The target was a bacterial PD-(D/E)XK endonuclease-like domain-containing protein.

Target sequence: MLDLDEMRRALRKQYSITAGQDGENYASKWLEKSNWKFECVEQGTNALSANLKSYGGKRPDFIIEADDSSYIILDAKYHSTDGCTSFTLTDCEIGKYRALQQFLKNAYSDCTFEVVFMVFPKEKNGDEFTFVSLDEFDKGECTTLASKDATKISLLNRDDLWFKS

Starting binder sequence: GITVEYVRENRGLVLINFVLKYGRTIDKIRSEEDKARFDDIARRMTAAYHSGDAEEMARAYNELMEAIADVLAKLAN

Here is the predicted structure of the unmutated complex.
């Protein structure tokens, strides 16, 4: 069982010291203000964080315990969004998140893992964000990003769900 | 449904779950009336979140669950 309460206390002090300007720093500050159980994978010492660091594939930014058997794998994205209208990932990167999900399910077969993005549009300079599930890309539009196959999802269906950092 | 006390202890988790459930369903909506209902609930949740109004957050969340059930029932007929 993860002891996120002890790790949250330790990580909160570390975040207050860390300087930065990217989405991970905005996300960590929001998680602190939300007063809930989370862990930054990079600095975490529990078994889940250790497994993620040794995995060799995609390493997420944060782990959130939703309940005893349900976890949210949270990754912050500071990203261009075409005026806050869409969010695009390469198909390769989507595949890496699906492989991560499968790795976790195999290692913790009695648990569920949902991959969620905190999307901070560059157009808003990190002042607002919304949440996007990896599963939304299953019905996204095929496109290209930097000459690579990619999938785009619309953010217009959540115009009312922009939250201040 | 969720309680006000649960919201007070789990503000961020309630918000994440709200957005995920909203997003999972909104693309299945066929009518402008149902879309407008979802839009109204989303505006209320976001305003309640920003103002720290846990009672309104709980109401908006529970109303979303009812709205989702109504949409899914229409799709299943």
């Amino acid at each position: 069982m993860l002891d996120l309460d002890e790790m949250r206390r330790a990580l909160r002090k570390q975040y207050s010291i860390t300087a930065g300007q990217d989405g991970e720093n905005y996300a960590s500050k929001w998680l602190e203000k939300s007063n809930w159980k989370f862990e930054c994978v990079e600095q975490g010492t529990n078994a889940l964080s250790a497994n993620l660091k040794s995995y060799g594939g995609k390493r997420p930014d944060f782990i959130i315990e939703a309940d005893d058997s349900s976890y949210i794998i949270l990754d912050a994205k500071y990203h261009s969004t075409d005026g806050c209208t869409s969010f695009t990932l390469t198909d390769c990167e989507i595949g890496k998140y699906r492989a991560l999900q499968q790795f976790l399910k195999n290692a913790y077969s009695d648990c569920t893992f949902e991959v969620v993005f905190m999307v901070f549009p560059k157009e808003k300079n990190g002042d607002e964000f919304t949440f996007v599930s990896l599963d939304e890309f299953d019905k996204g539009e095929c496109t290209t990003l930097a000459s690579k196959d990619a999938t785009k999802i619309s953010l217009l269906n959540r115009d009312d769900l922009w939250f201040k950092s | 449904g969720i309680t006000v006390e649960y919201v007070r202890e789990n503000r961020g988790l309630v918000l994440i779950n709200f957005v995920l459930k909203y997003g999972r369903t909104i693309d299945k909506i066929r009518s402008e009336e149902d879309k407008a209902r979802f839009d109204d609930i989303a505006r209320r949740m976001t305003a309640a979140y920003h103002s720290g109004d846990a009672e309104e957050m709980a109401r908006a969340y529970n109303e979303l669950m009812e709205a989702i059930a109504d949409v899914l029932a229409k799709l299943a007929n």

All structures, and all verdicts on whether binding rose, fell or held steady, came from computation rather than measurement.

## Variant 1: L15V

The swap L15V, in the binder's second helix, was predicted to bind far more weakly. Leucine had rested against the target's F131 and F163, and valine touched the same rings, so the contacts alone did not explain the drop. The shorter side chain may have filled the space less snugly.

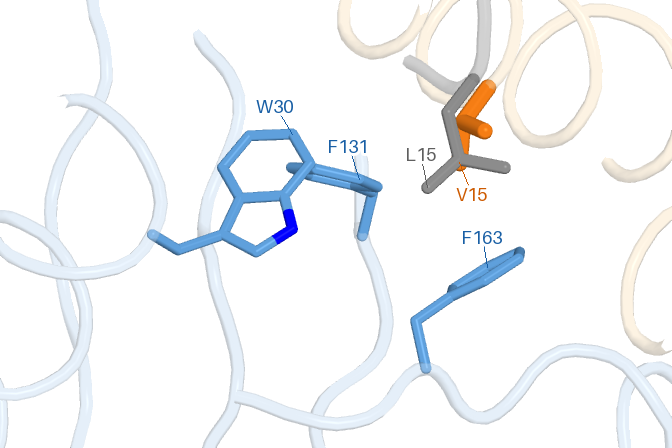
L15V near target W30, F131 and F163, with the old side chain in gray, the new one in orange and target residues in blue. In every panel, a dashed line is a polar contact in that particular model; a bond that most other predictions lack is treated as absent in the text.

## Variant 2: I16H

With I16H at the next position, computed binding went down sharply. Isoleucine had sat against the target's W36 and F131, whereas the histidine variant could not be placed reliably. A polar ring was probably a poor match for this greasy surface.

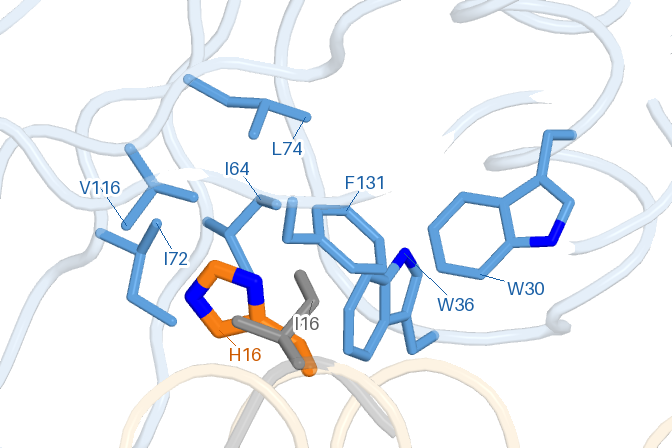
I16H laid onto the earlier design's pose, with target W30, W36, I64, I72, L74, V116 and F131.

## Variant 3: L13I

L13I, also in the second helix, ranked far worse. Leucine had contacted the target's W36 and A66, but isoleucine left the binding geometry uncertain. The two are equally large and similarly hydrophobic, so isoleucine's branch near the backbone may have mattered, either for the fit or for the helix.

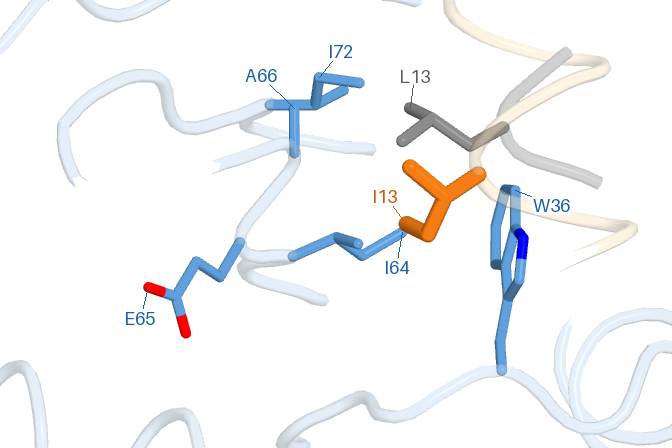
L13I beside target W36, I64, E65, A66 and I72.

## Variant 4: T46V

In the binder's third helix, T46V was predicted to be very harmful. Threonine had hydrogen-bonded to the backbone of target D160 while leaning on F163, and the variant yielded no dependable complex. Valine has nearly the same shape but no hydroxyl, which pointed to the hydrogen bond as the likely loss.

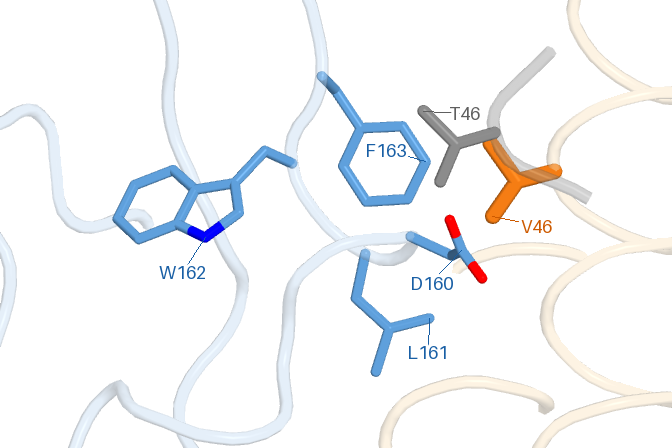
T46V beside target D160, L161, W162 and F163.

## Variant 5: I16A

The I16A variant ranked worse than the working design. The binder adopted a different pose, in which alanine touched the target's I72, V116 and F131 but no longer W36. A methyl group presumably could not fill the space that isoleucine had occupied.

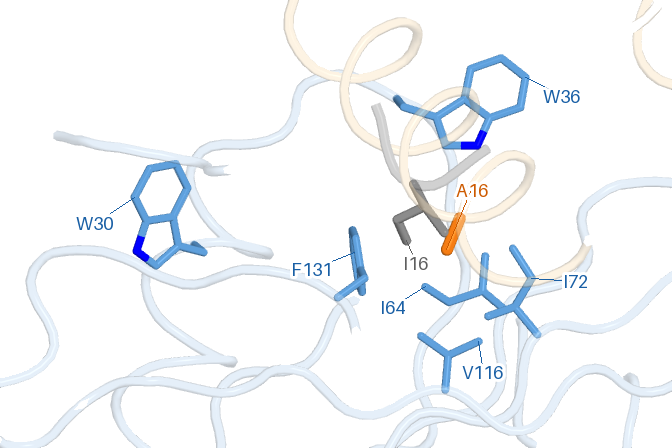
I16A among target W30, W36, I64, I72, V116 and F131.

## Variant 6: I16T

Computed binding fell steeply with I16T. The pose changed here too, and threonine met the target's I72, V116 and F131 while missing W36. It kept isoleucine's branching yet fared worse than alanine, perhaps because a hydroxyl is costly to bury among nonpolar groups.

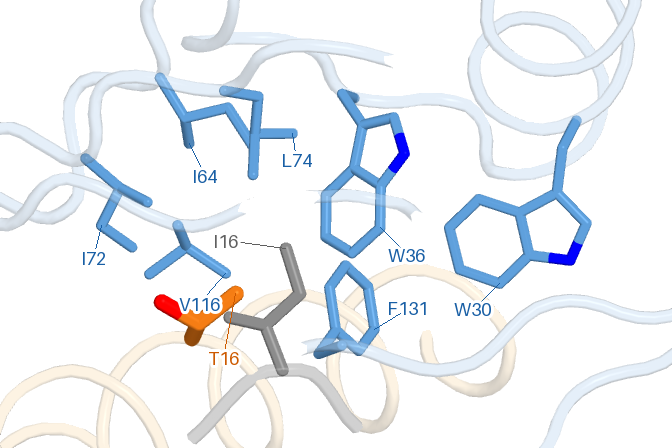
I16T among target W30, W36, I64, I72, L74, V116 and F131.

## Variant 7: L13H

L13H was predicted to bind much more weakly. Histidine kept leucine's contacts with target W36 and A66, but the binder's F18 and V19 came away from target L161, and its L20 from target S133. New contacts, including a salt bridge from binder D27 to target K139, did not make up the difference. The polar ring may have disturbed how the second helix lay.

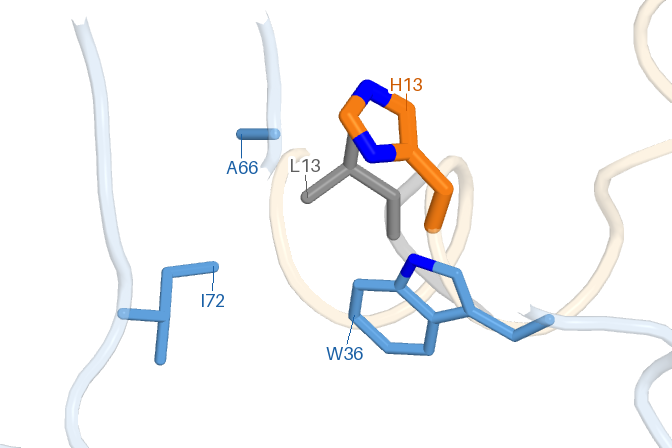
L13H beside target W36, A66 and I72.

## Variant 8: H50F

The swap H50F, in the third helix, ranked far worse. Histidine had lain against the target's F163 and K164 and hydrogen-bonded to the K164 backbone. No trustworthy placement emerged with phenylalanine, which offers a ring but cannot make that bond. The position seemed to need polarity as well as bulk.

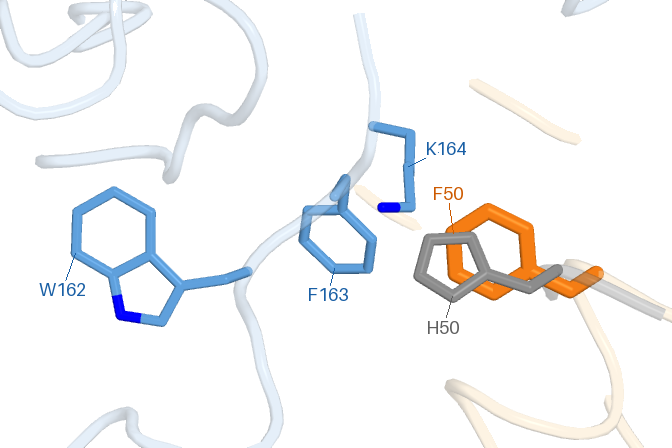
H50F beside target W162, F163 and K164.

## Variant 9: I16F

For I16F, the predicted effect was severely harmful. The model could not settle on a convincing complex, so there were no contacts to compare with isoleucine's hold on target W36 and F131. Since smaller, polar and now bulkier replacements had all ranked lower, the site appeared to select for shape as well as hydrophobicity.

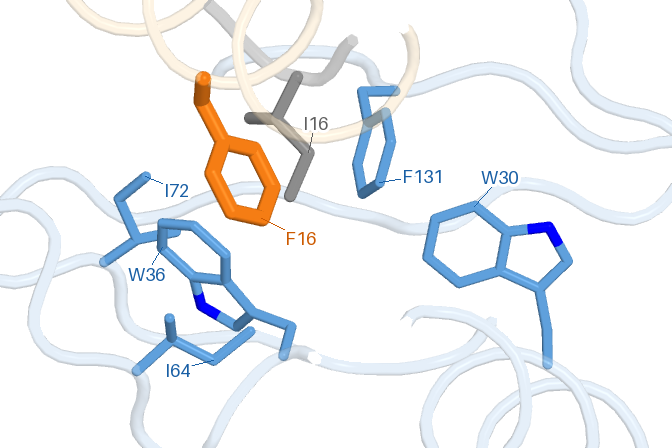
I16F among target W30, W36, I64, I72 and F131.

## Variant 10: L13A

L13A sent computed binding far down. Alanine still reached the target's W36 but not A66. As with histidine here, the binder's F18 and V19 lost target L161, and its L20 lost target S133. Taken together, the swaps at this position suggested that leucine's particular shape helped seat the whole helix.

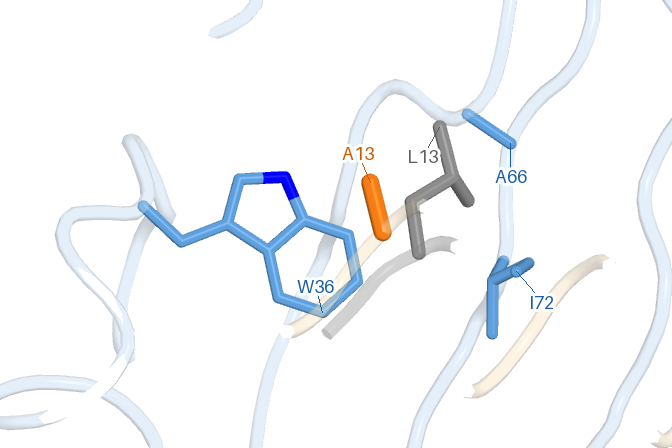
L13A beside target W36, A66 and I72.

## Variant 11: G12T

Near the start of the binder's interface helix, G12T was predicted to bind far more weakly. Glycine had only grazed the target's W30, S34 and W36, and threonine made no consistent contact at all. The pose shifted, separating binder L15 from target F131 and breaking the hydrogen bonds from binder D27 and Y49 to target N157 and W30, respectively. Glycine's lack of a side chain probably allowed a close approach that threonine blocked.

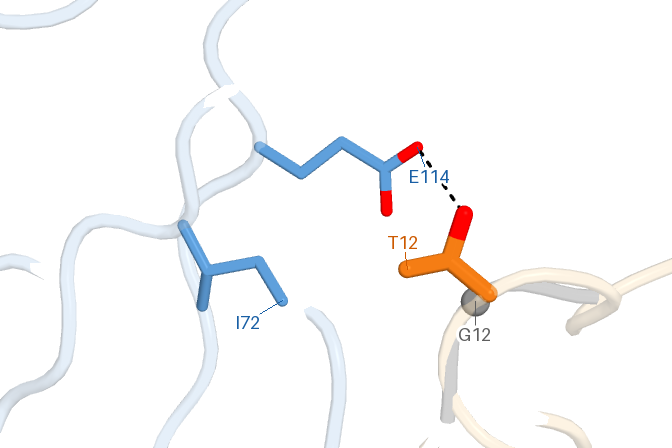
G12T with the old binder laid onto the new pose, showing target I72 and E114.

## Variant 12: D39R

D39R, in the third helix, was predicted to bind more tightly. Aspartate had placed a negative charge close to the target's likewise negative D160. Arginine made only glancing contact with D160, so the gain probably came from replacing repulsion with a favorable charge nearby. Although binder Y49 no longer packed against target W30, this variant became the working design, and later variants all carried R39.

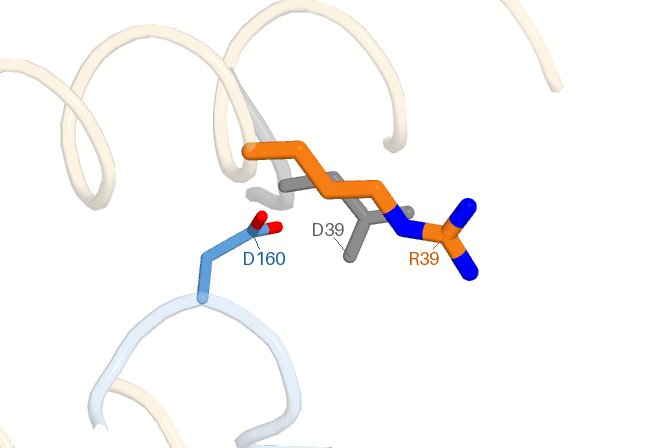
D39R beside target D160.

## Variant 13: Y22L

Y22L, in the second helix, ranked far worse than the new working design. Leucine touched the target's L161 just as tyrosine had. Elsewhere, binder D27 traded its hydrogen bond to target N157 for a salt bridge with K139, and binder I16 reached target I72. These changes did not clearly account for so large a drop, though the broad ring may have covered L161 better.

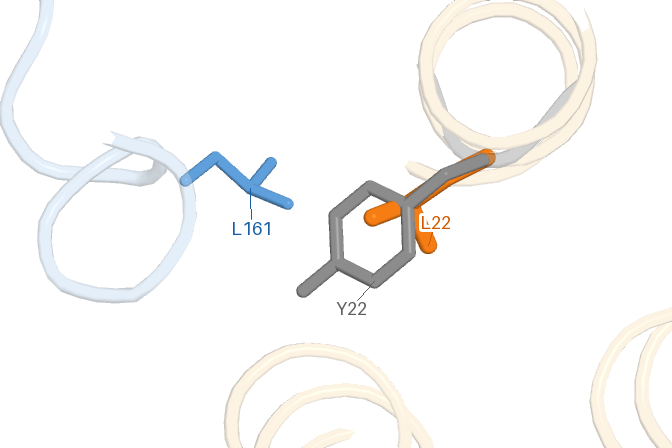
Y22L with the old binder laid onto the new pose, showing target L161.

## Variant 14: V19W

Computed binding dropped a long way with V19W, in the middle of the second helix. Valine had nestled among the target's F131, L161 and F163. Tryptophan lost F163 and spread onto V116, V132 and S133, while the binder's F18, L20 and I26 lost their contacts with target L161, S133 and N157, respectively. The large ring seemed to gain its extra reach by displacing its neighbors.

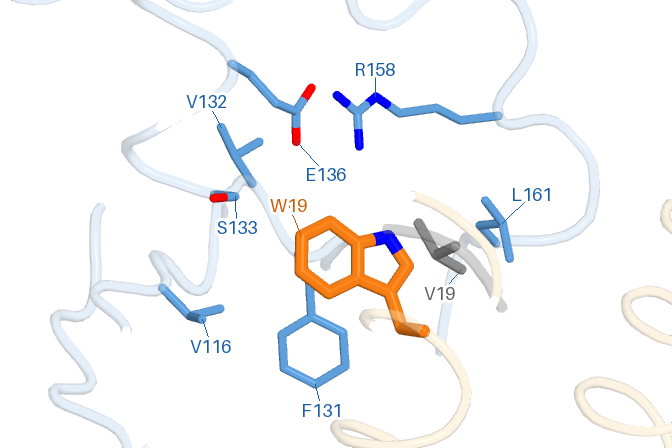
V19W among target V116, F131, V132, S133, E136, R158 and L161.

## Variant 15: F18Y

The neighboring swap F18Y was predicted to be highly harmful. Phenylalanine had pressed against the target's L161, and with tyrosine the binder's position became unreliable. The only chemical difference is a hydroxyl, which may have lacked room or a polar partner, but no contacts were available to confirm this.

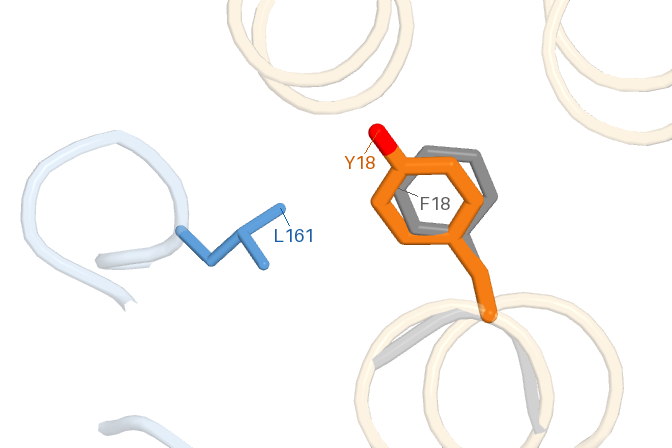
F18Y laid onto the earlier design's pose, with target L161.

## Variant 16: R43K

R43K, in the third helix, was predicted to be harmless, ranking about level with the working design. Arginine had both packed against target D160 and formed a salt bridge with it, while lysine kept only the packing. A positive charge nearby may have been enough. With no gain, the working design retained R43.

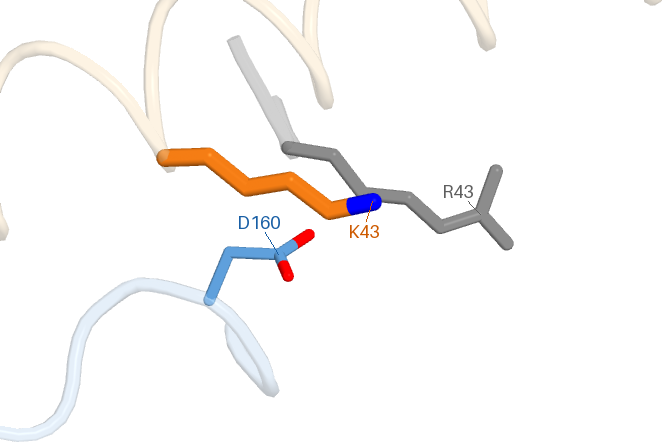
R43K beside target D160.

## Variant 17: G23V

With G23V, in the second helix, computed binding went up. Glycine had made no lasting contact, whereas valine packed against the target's N157 and R158. Binder D27 also settled against N157, as binder I26 moved off it. Valine probably filled an empty space beside this target loop, and even polar residues offer carbon atoms to pack against. The swap joined the working design.

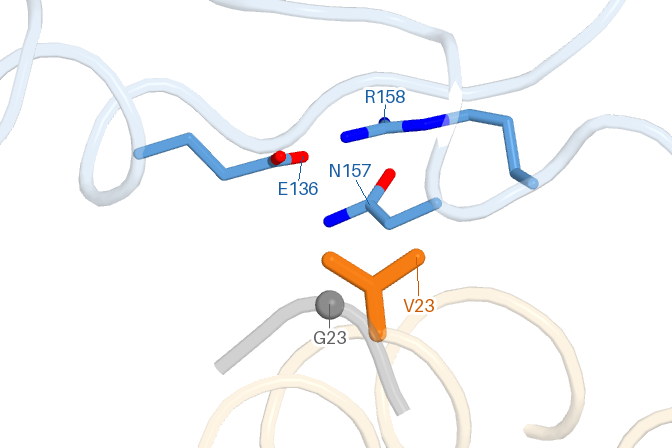
G23V beside target E136, N157 and R158.

## The final design

The best design combined D39R and G23V and ranked far better than the start. Its interface was modelled with confidence, and in this model binder R39 and R43 both formed salt bridges with target D160.

Final binder sequence: GITVEYVRENRGLVLINFVLKYVRTIDKIRSEEDKARFRDIARRMTAAYHSGDAEEMARAYNELMEAIADVLAKLAN

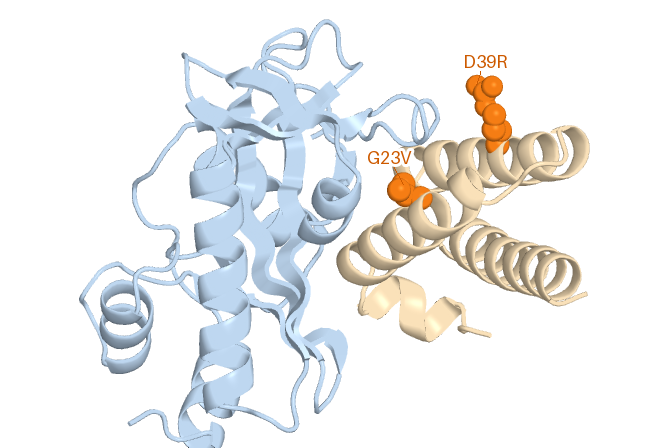
The whole final complex, with the target in pale blue, the binder in pale orange and the side chains that differ from the start as orange spheres.

## What the predictions favored

The predictions favored closely fitted nonpolar side chains along the binder's second helix. L13 and I16 covered target W36, L15 and V19 met target F131 and F163, and F18 and the aromatic Y22 lay against target L161. Every replacement tried at these positions ranked lower, even conservative ones. The two glycines differed: binder position 12 did better as glycine than as threonine, while position 23 gained from a valine that reached target N157 and R158.

On the third helix, the models favored side chains able to hydrogen-bond to the target backbone, T46 to that of D160 and H50 to that of K164. They also favored positive charge facing target D160, with arginine at binder position 39 and either arginine or lysine at 43.

The features predicted to weaken binding were a negative charge beside target D160, nonpolar substitutes for those hydrogen-bonding residues, and polar, undersized, oversized or differently branched side chains in the hydrophobic patch.